# Substitutions in a minibinder against a DUF669 domain-containing protein

The surface that the binder covers on its target, a DUF669 domain-containing protein from Pseudomonadota, is made up of several strands, their adjoining loops and part of a helix. It mixes aromatic and aliphatic side chains with polar and charged ones. The binder is an 83-residue miniprotein. All structures and outcomes described here are computed, and none has been confirmed by experiment.

Target sequence: MSYFDFNDANEQSSFDLIPKGTLVRVRMTIRPGGFDDASQGWTGGYATRNDNTGSVYLNCEFVVMEGEYARRKMWSLIGLHSPKGPEWANMGRAFVKAILNSARGVHPGDASPQAQNARRIAGFADLDGIEFLGKVDWEKDQNGQDKAVIKQAIQPDHKDYAALMGAARAPVPSTTTPNAYAQATGRAPVTGRPSWAQ

Starting binder: MELTEEQEEKAIKVSQRLVKGFKEVNKEKYAGKELIARFYQGGSTVMIVLSDKDDEYNVLDIIFIPIKLVLQDKGLDVRQFLN

Structure prediction before any mutation:
Amino acid sequence: MSYFDFNDANEQSSFDLIPKGTLVRVRMTIRPGGFDDASQGWTGGYATRNDNTGSVYLNCEFVVMEGEYARRKMWSLIGLHSPKGPEWANMGRAFVKAILNSARGVHPGDASPQAQNARRIAGFADLDGIEFLGKVDWEKDQNGQDKAVIKQAIQPDHKDYAALMGAARAPVPSTTTPNAYAQATGRAPVTGRPSWAQ
Amino acid sequence: MELTEEQEEKAIKVSQRLVKGFKEVNKEKYAGKELIARFYQGGSTVMIVLSDKDDEYNVLDIIFIPIKLVLQDKGLDVRQFLN
Repeated sequence: MSYFDFNDANEQSSFDLIPKGTLVRVRMTIRPGGFDDASQGWTGGYATRNDNTGSVYLNCEFVVMEGEYARRKMWSLIGLHSPKGPEWANMGRAFVKAILNSARGVHPGDASPQAQNARRIAGFADLDGIEFLGKVDWEKDQNGQDKAVIKQAIQPDHKDYAALMGAARAPVPSTTTPNAYAQATGRAPVTGRPSWAQ
Repeated sequence: MELTEEQEEKAIKVSQRLVKGFKEVNKEKYAGKELIARFYQGGSTVMIVLSDKDDEYNVLDIIFIPIKLVLQDKGLDVRQFLN
């Protein structure tokens, strides 16, 4: 006698959040908002402006690249401007700085010309698709449910950075302006994208 | 401004209550949509970013609230922060 028996099947999971504090390698992408302001250096149509408030931001998606949580998606904004004060934009700049240090293997205390150059971008296209080591946090939504988010980038000063980013990604400078780096090392950037505007 | 863990938890709870009020006040504007909220804190301001659950890139509104008011929570009404 043959039949399909489901008694030894696992129970269906209804909640499966990435644990708070988990360190994950993520790829960030930017949903184009179509807003530019060349006087601010905002080009390529990456920024979004909220017409009701006048706030400007990058609308970002983070995808976990490997490990147990591979392909999981998280979302957050990177603030560029608020008419109510500088705090949101300052937080956004600090997050981008941490992302660049994480992605490019730059110690946050390093003030060398090479490190300074590694913290420059030619435009938001340099952030679109960037990979870095993120720290998962939880926020509650309007229904009281936890949602996983990325609000922090883990930088080379963290004890687990080298192991999780791997030798091939740490501490190799990755920059959009190779001039200062090339002059300091005598070598072309490893990114494969030429930047001759130096 | 750095918040303690206790203050962060309170700010999230108050912000969630304000989101419920927002949905009620704007129920015609967002009829048929399930809103999700993202909470940010930058210095002295809590920011509540509201998106459509079916398209999380579709930011429908942003509310800015002084953090001192959120932490005091003297019966805050979301209408105090709407245009």

In the starting model, the binder's first helix and first strand meet target residues E139 to Q142. Its strands also reach target L77, K84, W88 and M91, and a loop lies over target R31, Y57, N59 and W75. Each candidate is made from the incumbent, the best design so far, and compared with it. Residues belong to the binder unless assigned to the target.

## 1. Y57Q

The predicted interaction of the Y57Q variant is far stronger than that of the starting design. The loop tyrosine rests against target R31, N59 and W75. Glutamine keeps these contacts and adds hydrogen bonds to all of them, those with target N59 involving backbone atoms. Its amide can both donate and accept hydrogen bonds, which probably suits this partly polar site better than a bulky ring. Y57Q is carried forward.

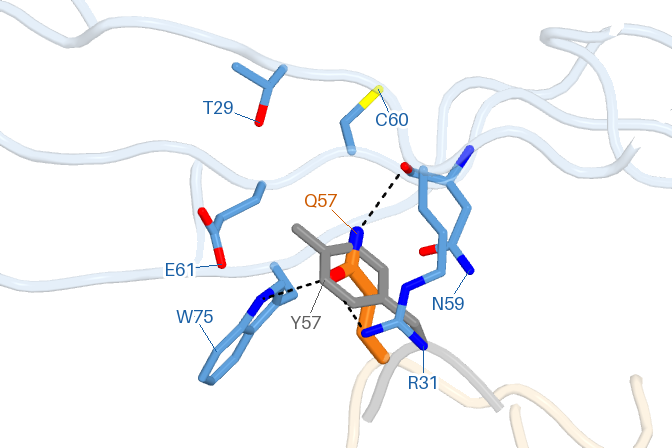
Y57Q beside target R31, N59 and W75, with the old side chain gray, the new one orange and target residues blue. These views use one predicted model apiece and draw its polar contacts as dashes; a bond that most other predictions lack is treated as absent in the text.

## 2. Q16R and G42K

With Q16R and G42K present, the binder's hold is expected to loosen sharply. In the incumbent, Q16 in the first helix hydrogen-bonds to the backbone of target Q142, while G42 in the first strand grazes target E87 and M91. The candidate cannot be placed reliably on the target. Either long, positive side chain may be hard to accommodate, but their effects cannot be separated, and neither is kept.

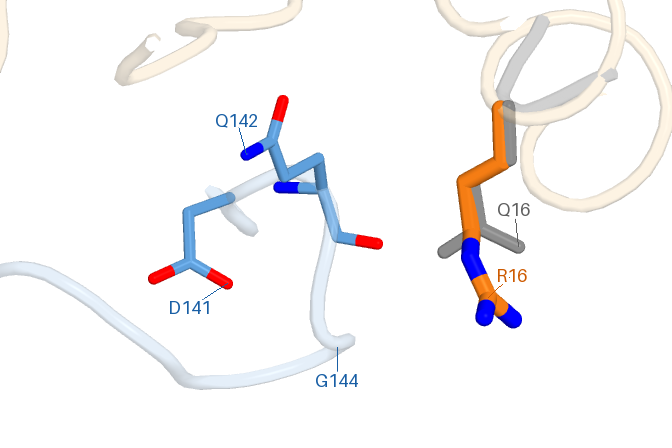
Q16R, laid onto the incumbent's pose, near target D141, Q142 and G144.

## 3. T45Q

In the T45Q variant, modelled recognition of the target is about equal to the incumbent's. Threonine in the second strand only brushes target E87, and the longer glutamine comes just within reach of target K84 as well. Neither makes a substantial contact, and the incumbent stands.

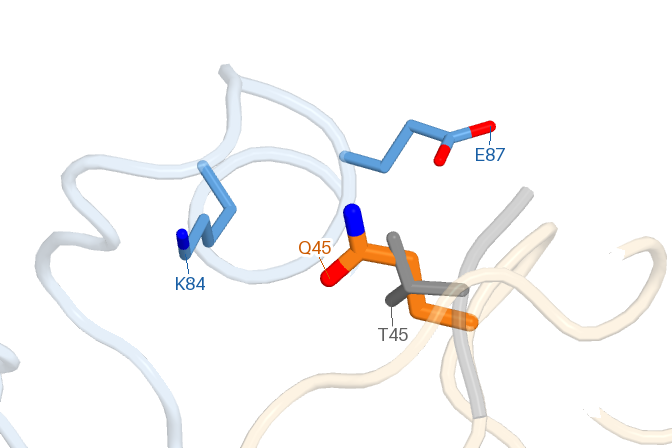
T45Q near target K84 and E87.

## 4. Q57H

The computed effect of Q57H is highly unfavorable for binding. Glutamine hydrogen-bonds with target R31, N59 and W75, whereas the histidine variant yields no dependable arrangement of the complex. Polarity alone thus seems insufficient: like tyrosine, histidine carries a rigid ring that may not reproduce the geometry of a flexible amide. Q57 stays.

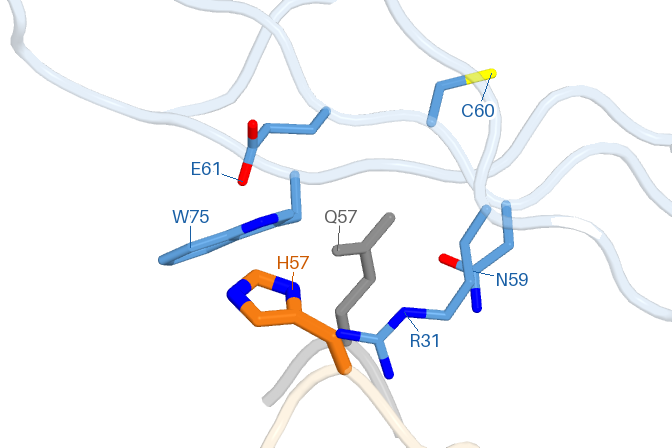
Q57H, superimposed on the incumbent's pose, beside target R31, N59 and W75.

## 5. V49L

Carrying V49L, the binder is impaired in predicted binding relative to the incumbent. Both side chains touch target L77 from the second strand, but with leucine, V59 loses contact with target Y57 and F64 with target K84. The extra bulk may lift neighboring parts of the binder from the surface. Valine is retained.

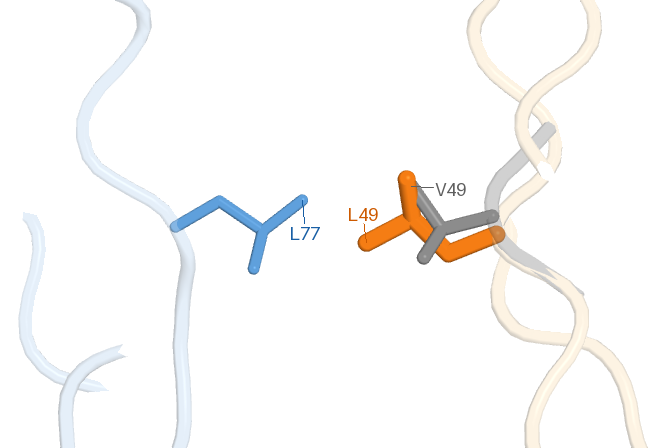
V49L beside target L77.

## 6. Q16E

The modelled interaction of the Q16E variant loses strength against the incumbent. Glutamate still lies against target Q142, but the hydrogen bond to that residue's backbone disappears. A likely reason is that glutamate, although similar in shape to glutamine, lacks its hydrogen-bond donor. The substitution is dropped.

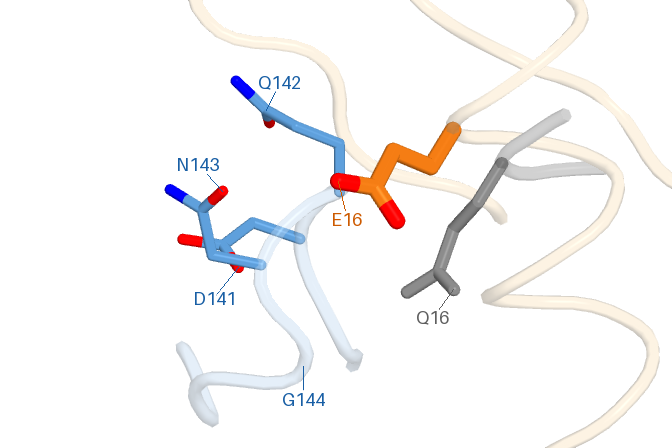
Q16E beside target residues D141 to G144.

## 7. A37V

With A37V in place, the predicted hold on the target loosens greatly. A37, in the first strand, pairs backbone to backbone with target Q142. Valine preserves this pairing and presses against the same residue, but a further hydrogen bond from its backbone to the target glutamine is lost. The branched side chain may crowd the site, though this modest change in contacts only partly explains so large a drop. Alanine remains.

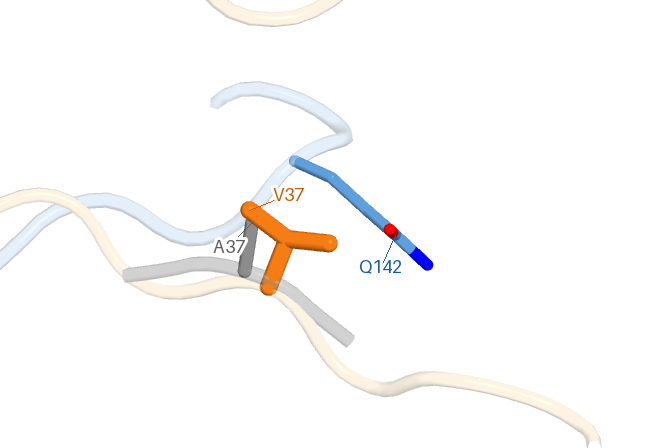
A37V next to target Q142.

## 8. I12E

Computed recognition is far poorer in the I12E variant than in the incumbent. I12, in the first helix, makes only glancing contact with target K140, yet its replacement leaves the binder's placement uncertain. Although glutamate might seem a natural partner for lysine, a hydrophobic residue may be needed here to seat the helix against the rest of the binder. I12 is kept.

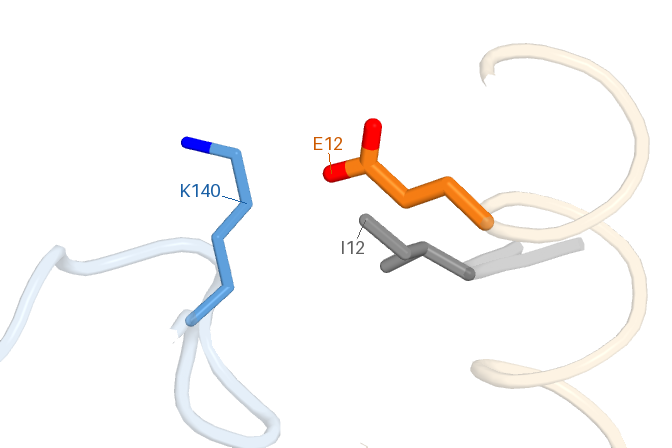
I12E, laid onto the incumbent's pose, near target K140.

## 9. D55K and I62L

Together, D55K and I62L are unfavorable for predicted binding. The loop residue D55 forms a salt bridge with target R31, whereas lysine, which shares the arginine's charge, finds no lasting partner. In the third strand, leucine keeps isoleucine's contact with target Y57 but exchanges target L77 for W88. N83 also gains contacts with target N52 and T53. The lost salt bridge is a plausible cause, but neither substitution is tested alone, and both are discarded.

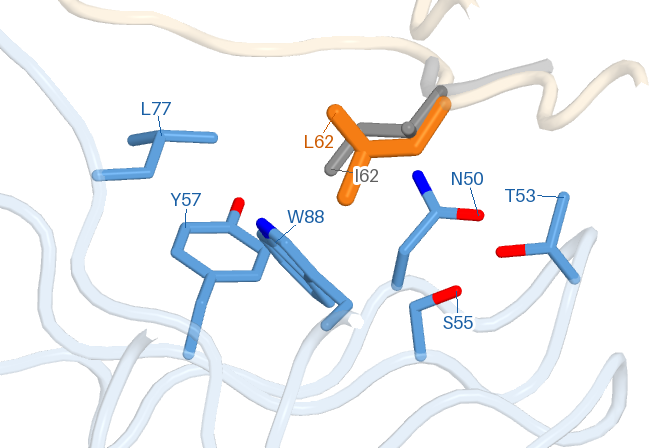
I62L among target residues including Y57, L77 and W88.

## 10. K23R

Carrying K23R, the binder is essentially unchanged in modelled binding. Neither residue at this position in the first helix engages the target steadily, and both are long and positive. A new hydrogen bond between D61 and target N50 brings no evident advantage, so the incumbent stays.

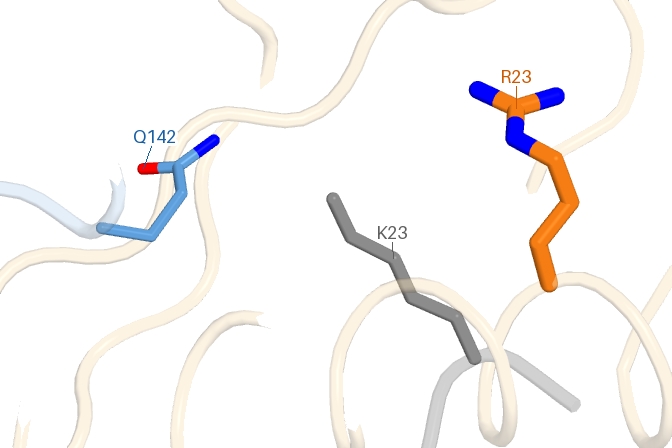
K23R, shown with target Q142.

## 11. F39S

The interaction made by the F39S variant is predicted to be far weaker than the incumbent's. F39, in the first strand, pairs its backbone with that of target K140 and lies against target D141 and Q142. With serine, no trustworthy model of the complex emerges. Serine could in principle make the same backbone bond, which suggests that the large hydrophobic ring supports the interface, the binder's fold or both. F39 is retained.

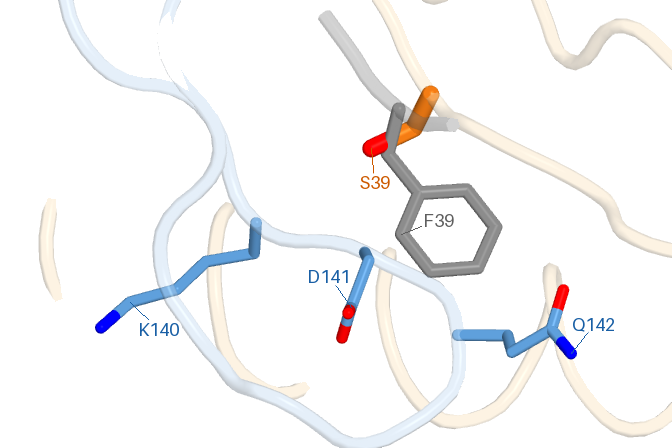
F39S, superimposed on the incumbent's pose, beside target K140, D141 and Q142.

## 12. G43R

With G43R present, the binder's grip is expected to stay about the same. The loop glycine skims target E87 and M91, while arginine hydrogen-bonds to target E87 through its own backbone. Elsewhere, Q16 gains a bond to the backbone of target D141 and N83 meets target N52, but A37 and F39 lose their backbone pairing with the target and Q57 its bond to target W75. Gains and losses may offset each other, and G43R is not adopted.

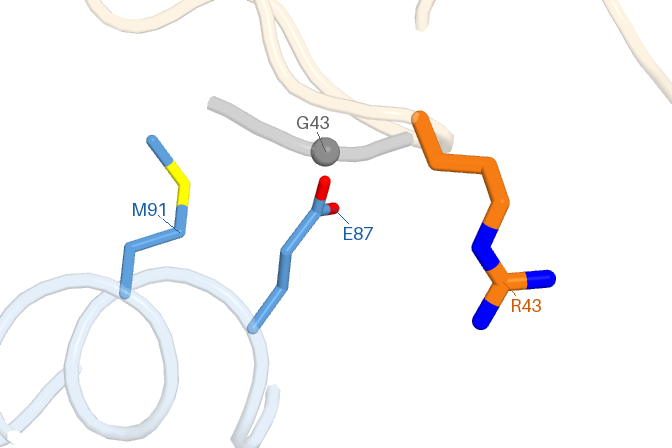
G43R near target E87 and M91.

## 13. K29N

In the K29N variant, predicted recognition is poorer than in the incumbent. The loop lysine just reaches target N52, and the shorter asparagine has no persistent contact. D61 loses its hydrogen bond and contact with target N52, which N83 now touches, and R38 loses its bond to the backbone of target W75. The effect therefore appears largely indirect. K29 stays.

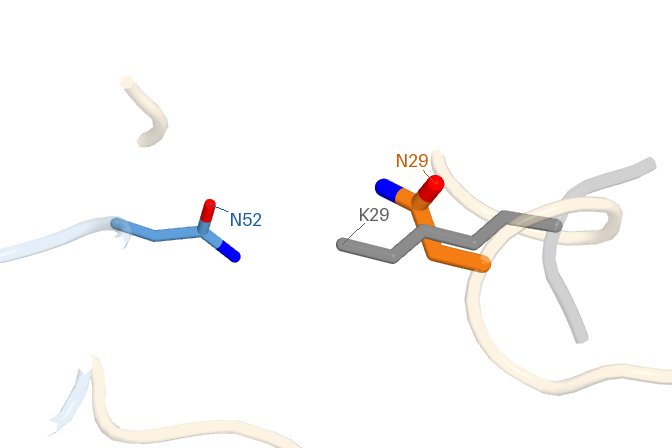
K29N near target N52.

## 14. G42V

The computed effect of G42V is strongly favorable for binding. Where glycine scarcely meets target E87 and M91, valine nestles against both and against target W88. A compact hydrophobic side chain probably fills vacant space beside the target helix. New contacts also form between I36 and target Q142, E56 and target W75, and D61 and target N50, although S44 loses its hydrogen bonds to target E87 and E56 its salt bridge with target K147. G42V joins Y57Q in the incumbent.

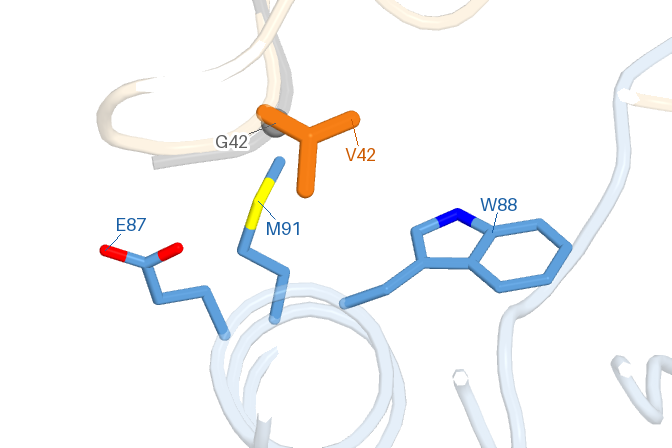
G42V beside target E87, W88 and M91.

## 15. T45Q and M47F

Carrying T45Q and M47F, the binder improves on the incumbent in predicted binding. In the second strand, Q45 lightly touches target K84, where threonine has no steady contact, and F47 takes over methionine's contact with target W88. Farther away, E2 gains a salt bridge with target K20, E8 meets target K140 and I12 shifts from that lysine to target Q142, which I36 and F39 no longer touch.

An aromatic ring is a plausible partner for tryptophan, and the neutral result for T45Q in candidate 3 points toward M47F. That result comes from an earlier incumbent, however, so the gain can be assigned only to the pair. Both are carried forward.

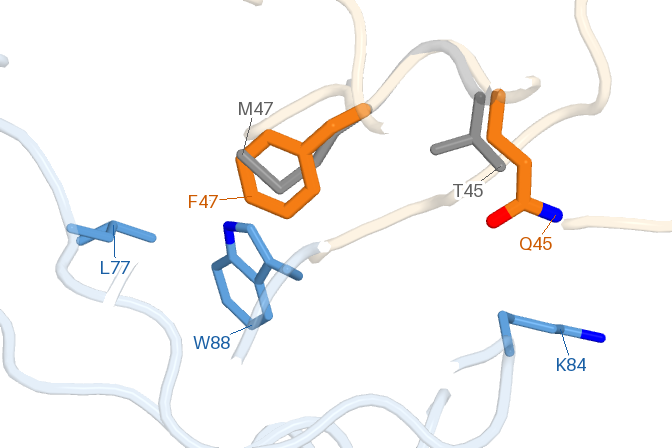
M47F and T45Q with target L77, K84 and W88.

## 16. L82I

The modelled interaction of the L82I variant keeps roughly the strength of the incumbent. Neither isomer makes lasting contact with the target from this loop near the binder's C terminus, which is consistent with the outcome. The incumbent is unchanged.

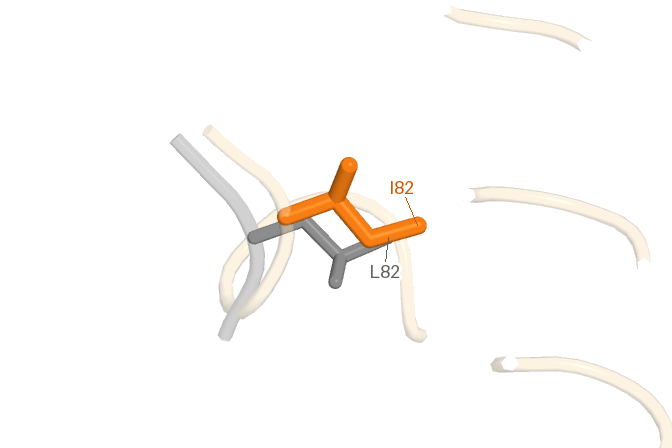
L82I, with no target residue near enough to be drawn.

## 17. K23V

With K23V present, the predicted hold loosens markedly. Neither side chain engages the target steadily, yet E2, E8 and S15 lose their respective contacts with target K20, K140 and Q142, while F64 gains contacts with target T53 and S55. Valine favors helices less than lysine or the tolerated arginine and lacks their charge, so it may disturb the first helix. K23 is kept.

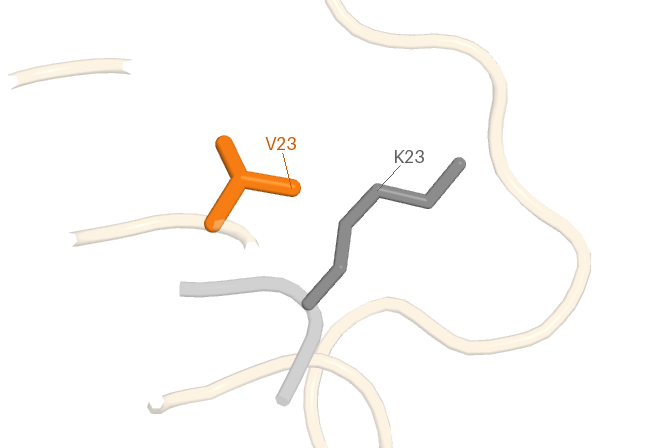
K23V, with no target residue close enough to appear.

## The best design and what the target favors

The best design overall is candidate 15, which carries G42V, T45Q, M47F and Y57Q and is predicted to bind far better than the starting design.

Final binder: MELTEEQEEKAIKVSQRLVKGFKEVNKEKYAGKELIARFYQVGSQVFIVLSDKDDEQNVLDIIFIPIKLVLQDKGLDVRQFLN

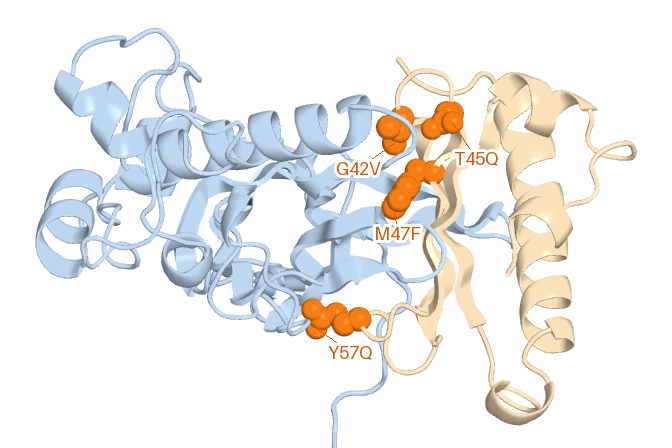
The whole final complex, with the target pale blue, the binder pale orange and the side chains that differ from the start as orange spheres.

Around target R31, N59 and W75, the predictions favor polar partners. Glutamine at position 57 far outperforms tyrosine and histidine, and the acidic D55 and E56 pair with target R31 and K147. Around target L77, W88 and M91, they favor hydrophobic side chains of fitting size: valine at 42, valine rather than leucine at 49 and, less certainly, phenylalanine at 47. Y40, I62 and F64 also cover this patch in the final model.

Along target K140 to Q142, the favored design pairs its first strand with the target backbone, with a small alanine at 37, an aromatic ring at 39 and a hydrogen-bond donor at 16 in the neighboring helix. The predictions argue against branching at 37, a small polar residue at 39 and negative charge at 12 or 16, as well as the pairs Q16R with G42K and D55K with I62L. They also favor keeping isoleucine at 12, a long basic residue at 23 and lysine at 29, so a position with little or no target contact should not be assumed free to change.